The surface covered by the binder ran from a helix rich in leucine and phenylalanine, across an adjoining loop, to a more polar patch bearing both basic and acidic side chains. It belonged to mitochondrial succinate dehydrogenase assembly factor 2 from Trichinella, and the binder was a three-helix miniprotein of 63 residues. All structures and outcomes described here were computed, and none was measured experimentally.

The target sequence was: MSSLPNLLRKFYVNFRLFSSTTSYNPFREHKSSSLETKRARLLYQSKKRGILENDLILGKFYEEHVNSLTADDLNTYDQLINGEYSEWDIYYWITGKKTVPENLESNVMQMLKSYVKRMNLKKPSSS

The starting design, which served as the first lead, was: PSYADLKRFARYLAKAMGISLDSIYDLHFILFPGEVEFSEEGEREAEINKELFEELMEAFLNQ

Predicted starting complex, target first:
């Protein structure tokens, strides 16, 4: 039977074996490679948002800034793009169309807003 | 499945397994883009986990 609880048990057992036979182990306290994995994962996730506007803004922002983001910045960015926020809320926050909630104010949020302003200043204007 | 569907499933799975949401996303990234090199045994286990991850996500989203 392929019920959700049965599939979860199967997955858990095989996940534990996978963790023991590879370098990936989320149950270990010291995962020095996990920061490198997080950096690569966030690049992948920044480009696959599901609305074109965010694919481009977040993808290009992350490519440009990844080397200047601290571990705390990366954690904050991860919580933003993988949190319980719609892509449209993220878009409206980083473009300045909505006030950023106080709990989301951060260095990375300011960097995102600044990046969007720079992108807008590069657009041709009609006159 | 959409990125929003993956986010819903990842939160479920993190709670169900008692590990962080970060760990679920790292697992998904390790299993699916295919840039991580594994030993022969590791590749076999990765394919099993990939199939189960997909089956479990489908079951979750279709319940």
């Amino acid at each position: 039977m392929s019920s959700l609880p049965n599939l979860l048990r199967k997955f858990y057992v095989n996940f534990r074996l996978f963790s023991s036979t590879t370098s990936y182990n989320p149950f270990r306290e010291h995962k020095s490679s996990s920061l490198e994995t997080k950096r690569a994962r966030l690049l992948y996730q920044s480009k696959k948002r599901g609305i074109l506007e965010n694919d481009l803004i977040l993808g290009k922002f992350y490519e440009e800034h990844v080397n200047s983001l601290t571990a705390d910045d990366l954690n904050t960015y991860d919580q933003l793009i993988n949190g319980e926020y719609s892509e449209w809320d993220i878009y409206y926050w980083i473009t300045g169309k909505k006030t950023v909630p106080e709990n989301l104010e951060s260095n990375v949020m300011q960097m995102l807003k600044s990046y969007v302003k720079r992108m807008n200043l590069k657009k041709p204007s009609s006159s | 499945p959409s990125y929003a569907d993956l986010k819903r499933f990842a939160r479920y799975l993190a709670k169900a397994m008692g590990i962080s949401l970060d760990s679920i996303y790292d697992l998904h990234f390790i299993l699916f883009p295919g840039e991580v090199e594994f030993s022969e045994e590791g590749e076999r286990e990765a394919e099993i986990n990939k199939e189960l991850f997909e089956e479990l996500m489908e079951a979750f989203l279709n319940q």

The first mutant combined A to D at position 4 with D to E at position 22. Binder A4, in helix 1, had no steady contact, while D22, in helix 2, formed salt bridges with target K38 and R41. In summary, the pair was a predicted improvement, and it became the current lead. D4 met target S86 and E87, hydrogen-bonding to the E87 backbone despite their like charges, and the longer E22 kept its bridges while reaching target S33. Either gain could have been responsible.

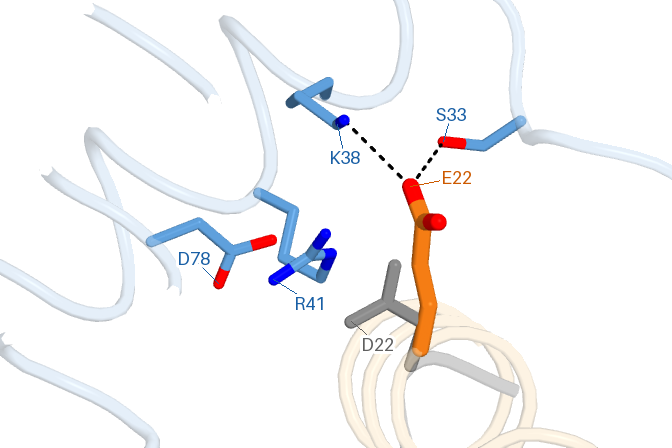
D to E at position 22, with the old side chain gray, the new one orange, and target S33, K38, R41 and D78 blue. Throughout, dashed lines are the polar contacts of just the one model drawn; the discussion ignores those that don't recur across predictions.

G to I at position 42 replaced a helix 3 glycine that grazed target F18. For predicted binding, the mutation was harmful. The isoleucine reached target T22, but binder L27 and L31 lost target F18, suggesting that the added bulk disturbed neighboring packing.

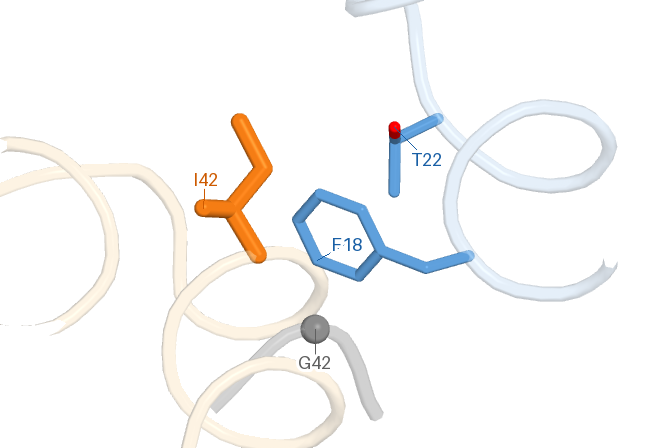
G to I at position 42 near target F18 and T22, with the old binder laid onto the new pose.

M to F at position 17 altered a helix 1 residue lying against target F11, Y12 and F15. The computed effect on binding was favorable, and the mutation was kept. Phenylalanine preserved those contacts and added target L8, probably covering the hydrophobic helix more fully.

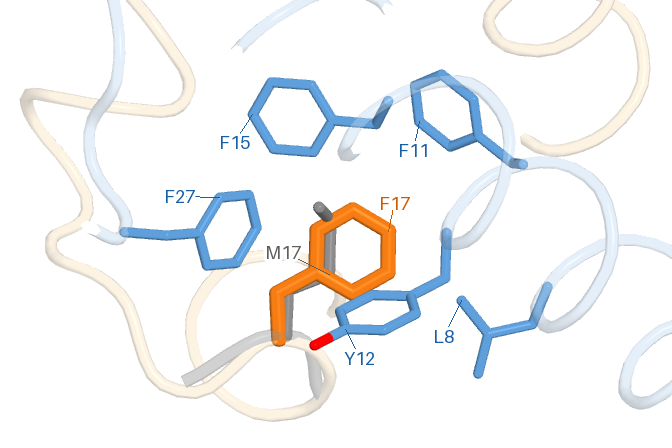
M to F at position 17 among target L8, F11, Y12, F15 and F27.

L to F at position 21 was paired with E to L at position 45. Binder L21 had only brushed target N82, as E45 had target N14, L17 and F18. This mutant was predicted to bind far less tightly than the current lead. Both new residues packed against the target, but binder Y3 and D4 lost hydrogen bonds to target Q45 and E87, which may have outweighed the gain.

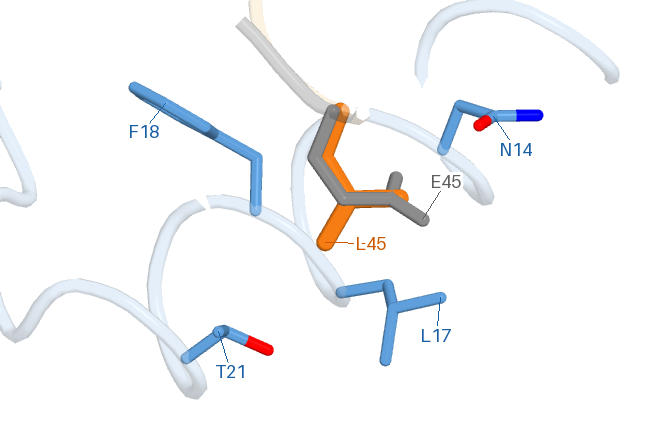
E to L at position 45 beside target N14, L17, F18 and T21.

The next mutant carried F to L at position 17, I to Y at position 30 and E to Q at position 45. Binder F17 had spanned target L8, F11, Y12 and F15, I30 had touched target F18 and Y24, and E45 had made only glancing contact. These mutations appeared to leave predicted affinity higher, and all were carried forward. Binder L17 retained target Y12 and F15, Y30 lay against target Y24, and binder Q45 settled on target L17 and F18. An uncharged amide may have suited that nonpolar patch, although the contributions were not separated.

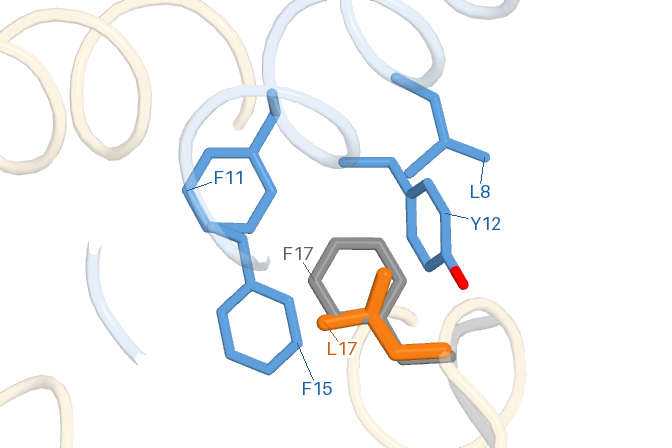
F to L at position 17 facing target L8, F11, Y12 and F15.

A to I at position 16, Y to V at position 25 and F to M at position 29 came together. Binder A16 had rested on target L8, Y25 on target R41 and N82, and F29 on target A40, R41 and Y44. Overall, the prediction was a large setback. I16 merely skimmed target L8, V25 exchanged target N82 for Q45, and M29 kept only target Y44. The salt bridges from binder E22 to target K38 and from D26 to target R41 also disappeared, so the aromatic rings may have supported the surrounding charged network.

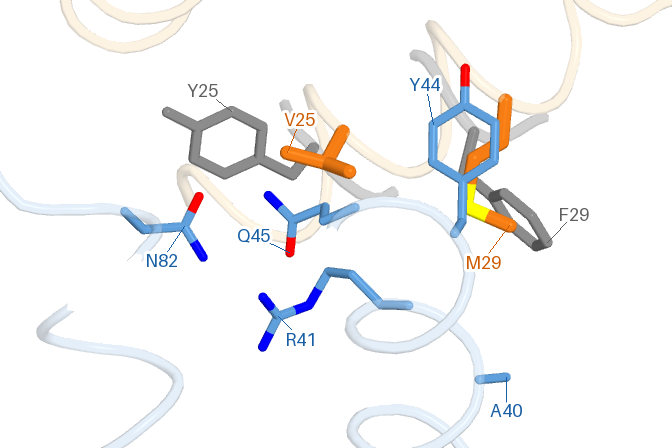
Y to V at position 25 and F to M at position 29, with target A40, R41, Y44, Q45 and N82.

D to E at position 4 accompanied Y to I at position 30, changing the partners of target S86 and E87 and of target Y24, respectively. For modelled binding, the combination was detrimental. I30 still touched target Y24, but E4 lost its packing and backbone hydrogen bond while remaining near target E87, plausibly leaving repulsion uncompensated.

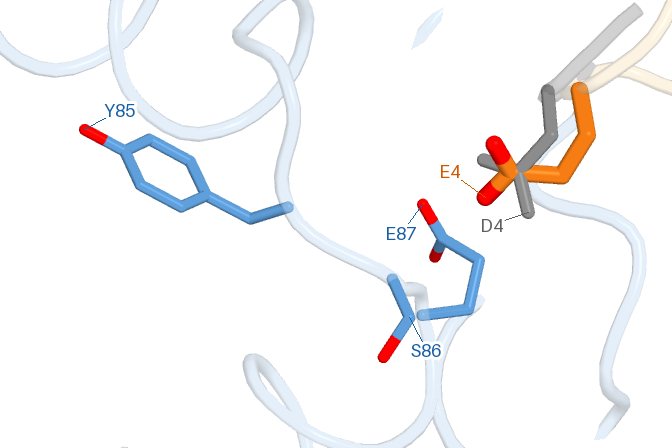
D to E at position 4 near target Y85, S86 and E87.

H to L at position 28 replaced a helix 2 residue resting on target Y44. The predicted effect on binding was strongly unfavorable. Leucine found no lasting contact, which suggested that the flat, polar histidine ring fitted against the tyrosine in a way that a branched aliphatic group could not.

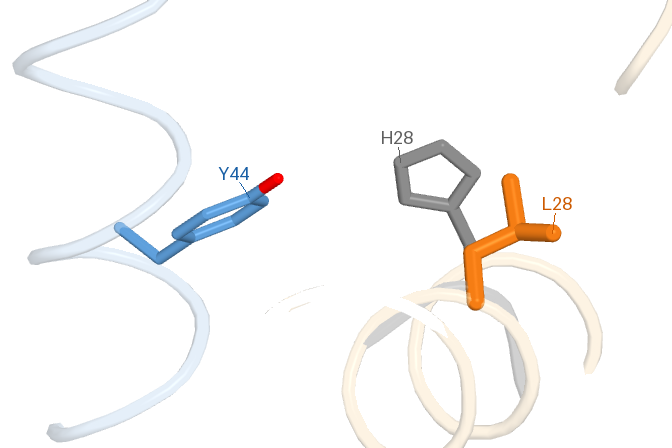
H to L at position 28 beside target Y44.

Another mutant joined S to L at position 23, E to N at position 41 and A to L at position 46. Binder S23 had made a backbone hydrogen bond with target Y24, while E41 and A46 had touched target T21 and F18, respectively. This variant was expected to bind much less tightly than the current lead. L23 added target P26, K31 and S32 and L46 kept target F18, but N41 lost contact, and binder L17 and I19 left target F15. The larger side chains may have shifted the fit.

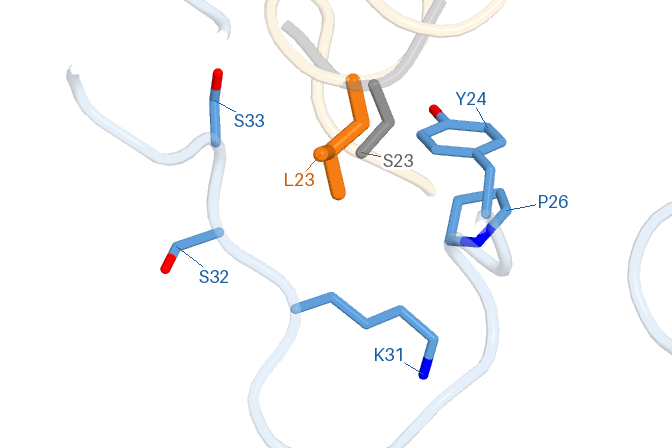
S to L at position 23 with target Y24, P26, K31, S32 and S33.

L to G at position 27 and F to Y at position 29 both fell in helix 2, where L27 had contacted target F15, F18 and Y24, and F29 target A40, R41 and Y44. The pair seemed to leave computed affinity far lower. Y29 preserved the old contacts, whereas G27 held none. An emptied hydrophobic site and a more flexible helix were likely causes, though a cost from the tyrosine could not be excluded.

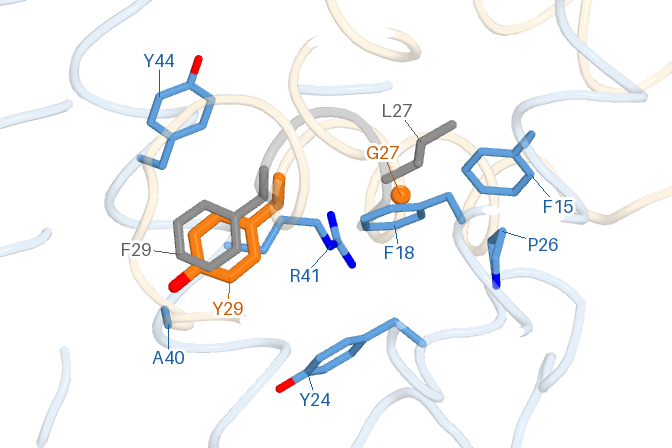
L to G at position 27 and F to Y at position 29, with target F15, F18, Y24, R41 and Y44.

L to W at position 56 enlarged a helix 3 residue seated on target L7, L8 and F11. The result was a major predicted setback. Tryptophan kept the same partners, but binder L13, A16 and L17 lost target F11, L8 and F15, respectively, as though the indole had crowded helix 1.

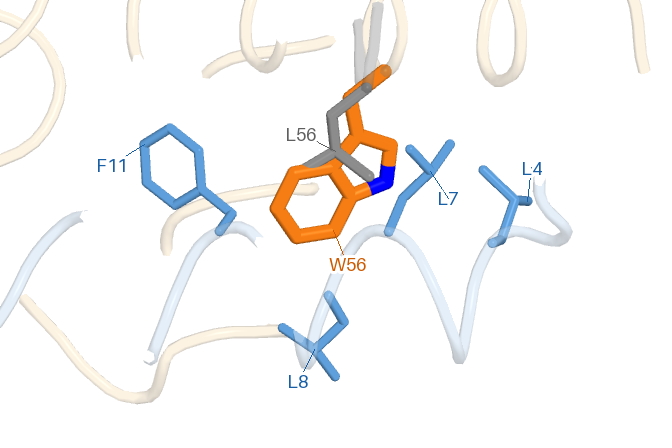
L to W at position 56 against target L4, L7, L8 and F11.

Y to V at position 30, G to Y at position 42 and L to Q at position 52 followed. Binder Y30 had touched target Y24, G42 had grazed target F18, T21 and T22, and L52 had covered target K10, F11 and N14. For predicted binding, the set was very harmful. Y42 reached target T22 and Q52 hydrogen-bonded to target N14, but V30 lost contact and binder N49 no longer held N14. Binder L27 again left target F18, consistent with limited room at position 42.

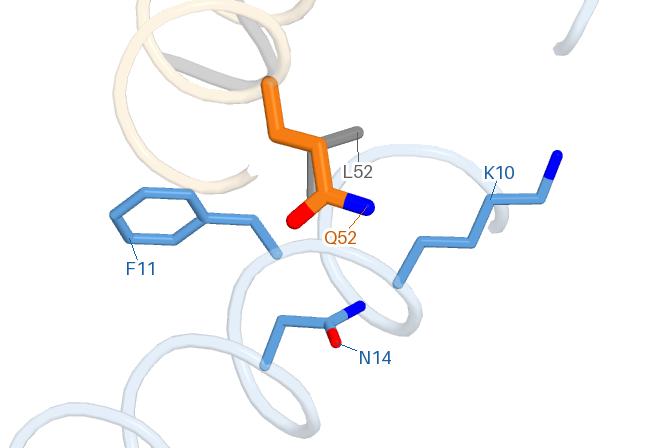
L to Q at position 52 beside target K10, F11 and N14.

K to R at position 7 was combined with Y to K at position 25 and Y to H at position 30. Binder K7 had bridged to target E87, touched N82 and hydrogen-bonded to the I81 and Y85 backbones, while the tyrosines had covered target R41, N82 and Y24. The computed effect on binding was highly unfavorable. The binder could not be placed reliably, so no contacts were available to explain the result.

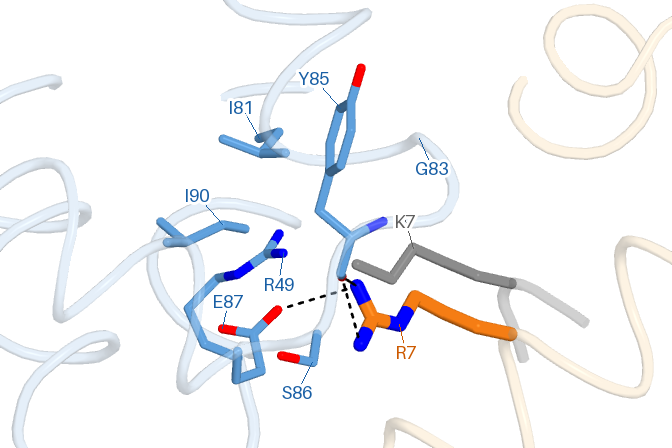
K to R at position 7 with target R49, I81, Y85 and E87.

Q to K at position 45 changed the binder residue lying on target L17 and F18. Taken alone, this mutation was predicted to give looser binding than the current lead. Lysine kept both partners and added target T21, so lost contacts were not the explanation; a charge beside nonpolar residues may have been the cost.

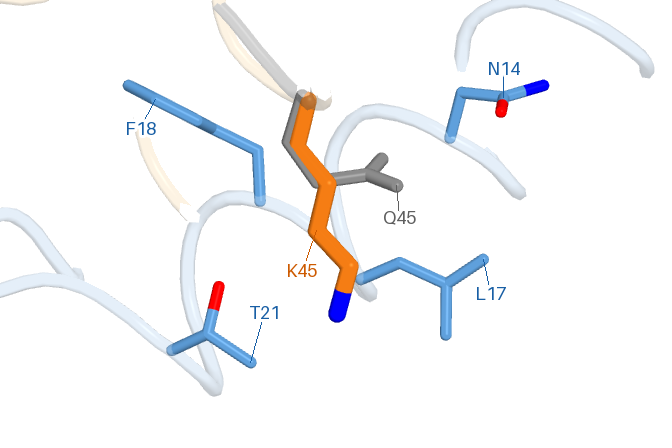
Q to K at position 45 near target N14, L17, F18 and T21.

K to A at position 7, L to V at position 17 and F to S at position 38 each shortened a side chain. Binder K7 had engaged target I81, N82, Y85 and E87, binder L17 had met target Y12 and F15, and the loop residue F38 had touched target F18 and T22. Modelled affinity appeared to be left much lower. No dependable arrangement of the complex emerged, and the loss could not be assigned to any one mutation.

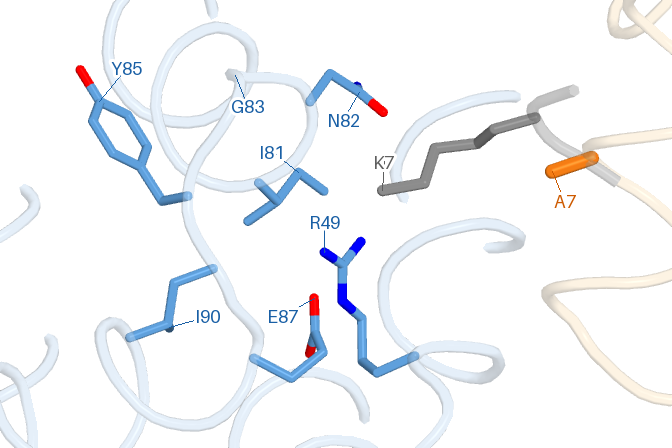
K to A at position 7 with target I81, N82, Y85 and E87.

Y to T at position 25, F to W at position 29 and A to W at position 46 were made together. Binder Y25 and F29 had both leaned on target R41, and A46 on target F18. In sum, the prediction was a severe setback. The binding geometry was again uncertain, leaving crowding by the tryptophans and loss of the tyrosine ring as conjectures.

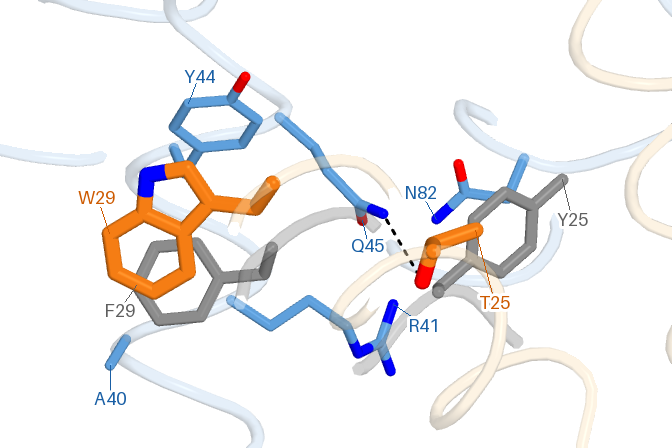
Y to T at position 25 and F to W at position 29, with target A40, R41, Y44, Q45 and N82.

L to Q at position 17 came with S to A at position 23. The leucine had contacted target Y12 and F15, and the serine had made a backbone hydrogen bond with target Y24. For computed binding, the pair was harmful. A23 kept that bond and touched target P26, which binder I19 lost, while Q17 traded target F15 for F11. A polar amide probably suited this aromatic surface poorly.

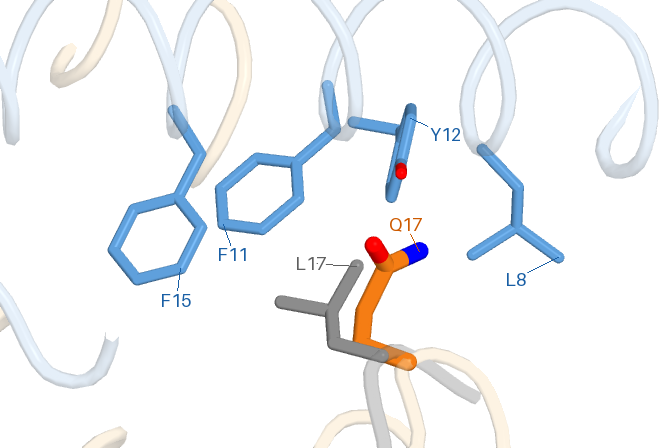
L to Q at position 17 among target L8, F11, Y12 and F15.

E to D at position 22 and Y to I at position 30 restored starting residues. Binder E22 had engaged target S33, K38 and R41, and Y30 target Y24. The predicted effect on binding was unfavorable. I30 touched target F18 and Y24, but D22 lost target S33 and K38. Shorter reach was a plausible cause, although the tyrosine's removal may also have counted.

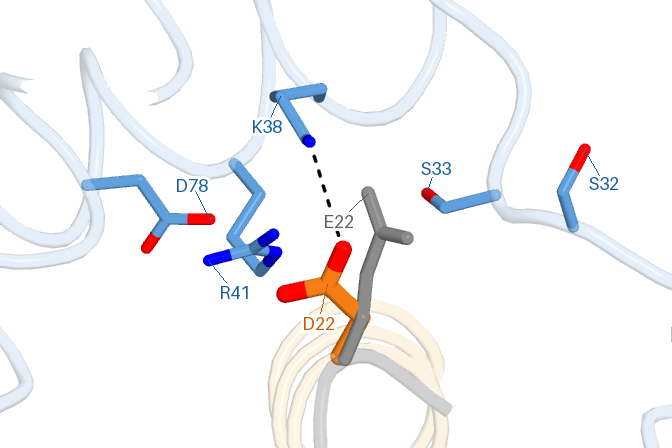
E to D at position 22 near target S32, S33, K38, R41 and D78.

D to H at position 4 replaced the aspartate that lay against target S86 and hydrogen-bonded to the E87 backbone. On its own, this mutation was expected to give weaker binding than the current lead. Histidine made no steady contact, and binder K7 lost its salt bridge to target E87, suggesting that aspartate had helped to organize this corner of the interface.

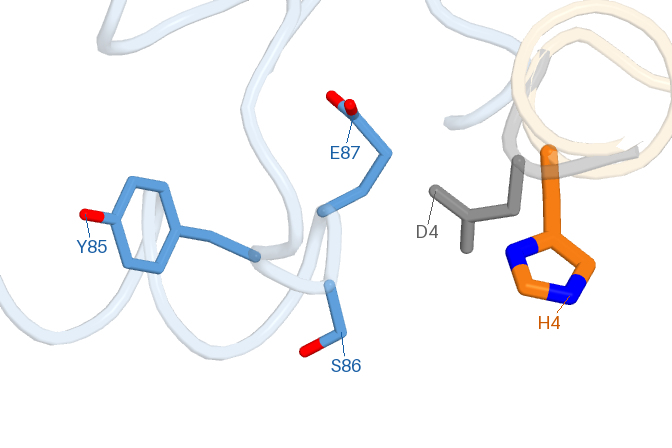
D to H at position 4 beside target Y85, S86 and E87.

The best design overall was therefore the fifth mutant, which had a confidently modelled interface and was predicted to bind far better than the start. Its net mutations were A to D at position 4, M to L at position 17, D to E at position 22, I to Y at position 30 and E to Q at position 45.

Its sequence was: PSYDDLKRFARYLAKALGISLESIYDLHFYLFPGEVEFSEEGERQAEINKELFEELMEAFLNQ

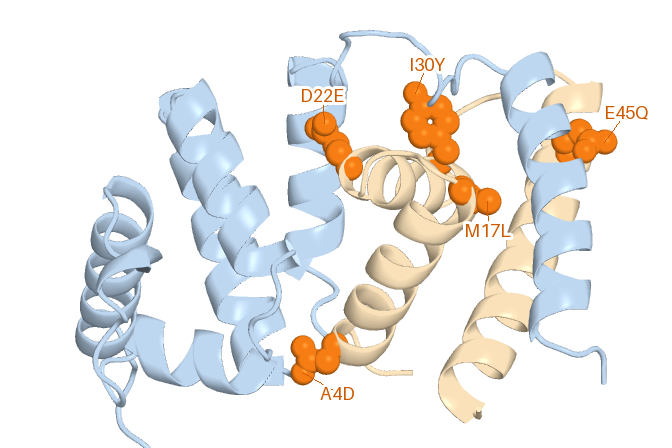
The final complex, with the target pale blue, the binder pale orange and side chains differing from the start as orange spheres.

Against the target's hydrophobic helix, the predictions favored well-fitted nonpolar residues: leucine at binder positions 27, 52 and 56, and leucine or phenylalanine at 17. Nearby they favored small residues at 42 and 46 and neutral glutamine at 45. In helix 2 they favored rings, with binder Y25, H28 and F29 around target R41 and Y44, and Y30 on target Y24, although only H28 was tested alone. At the polar patch, reach and hydrogen bonding seemed to matter alongside charge, favoring aspartate at 4 and lysine at 7 beside target E87, and glutamate at 22 facing target K38 and R41. They disfavored added bulk at 42 or 56, lysine at 45, histidine at 4 and leucine at 28, and more generally any new contact gained by unsettling the packing on the target's hydrophobic helix.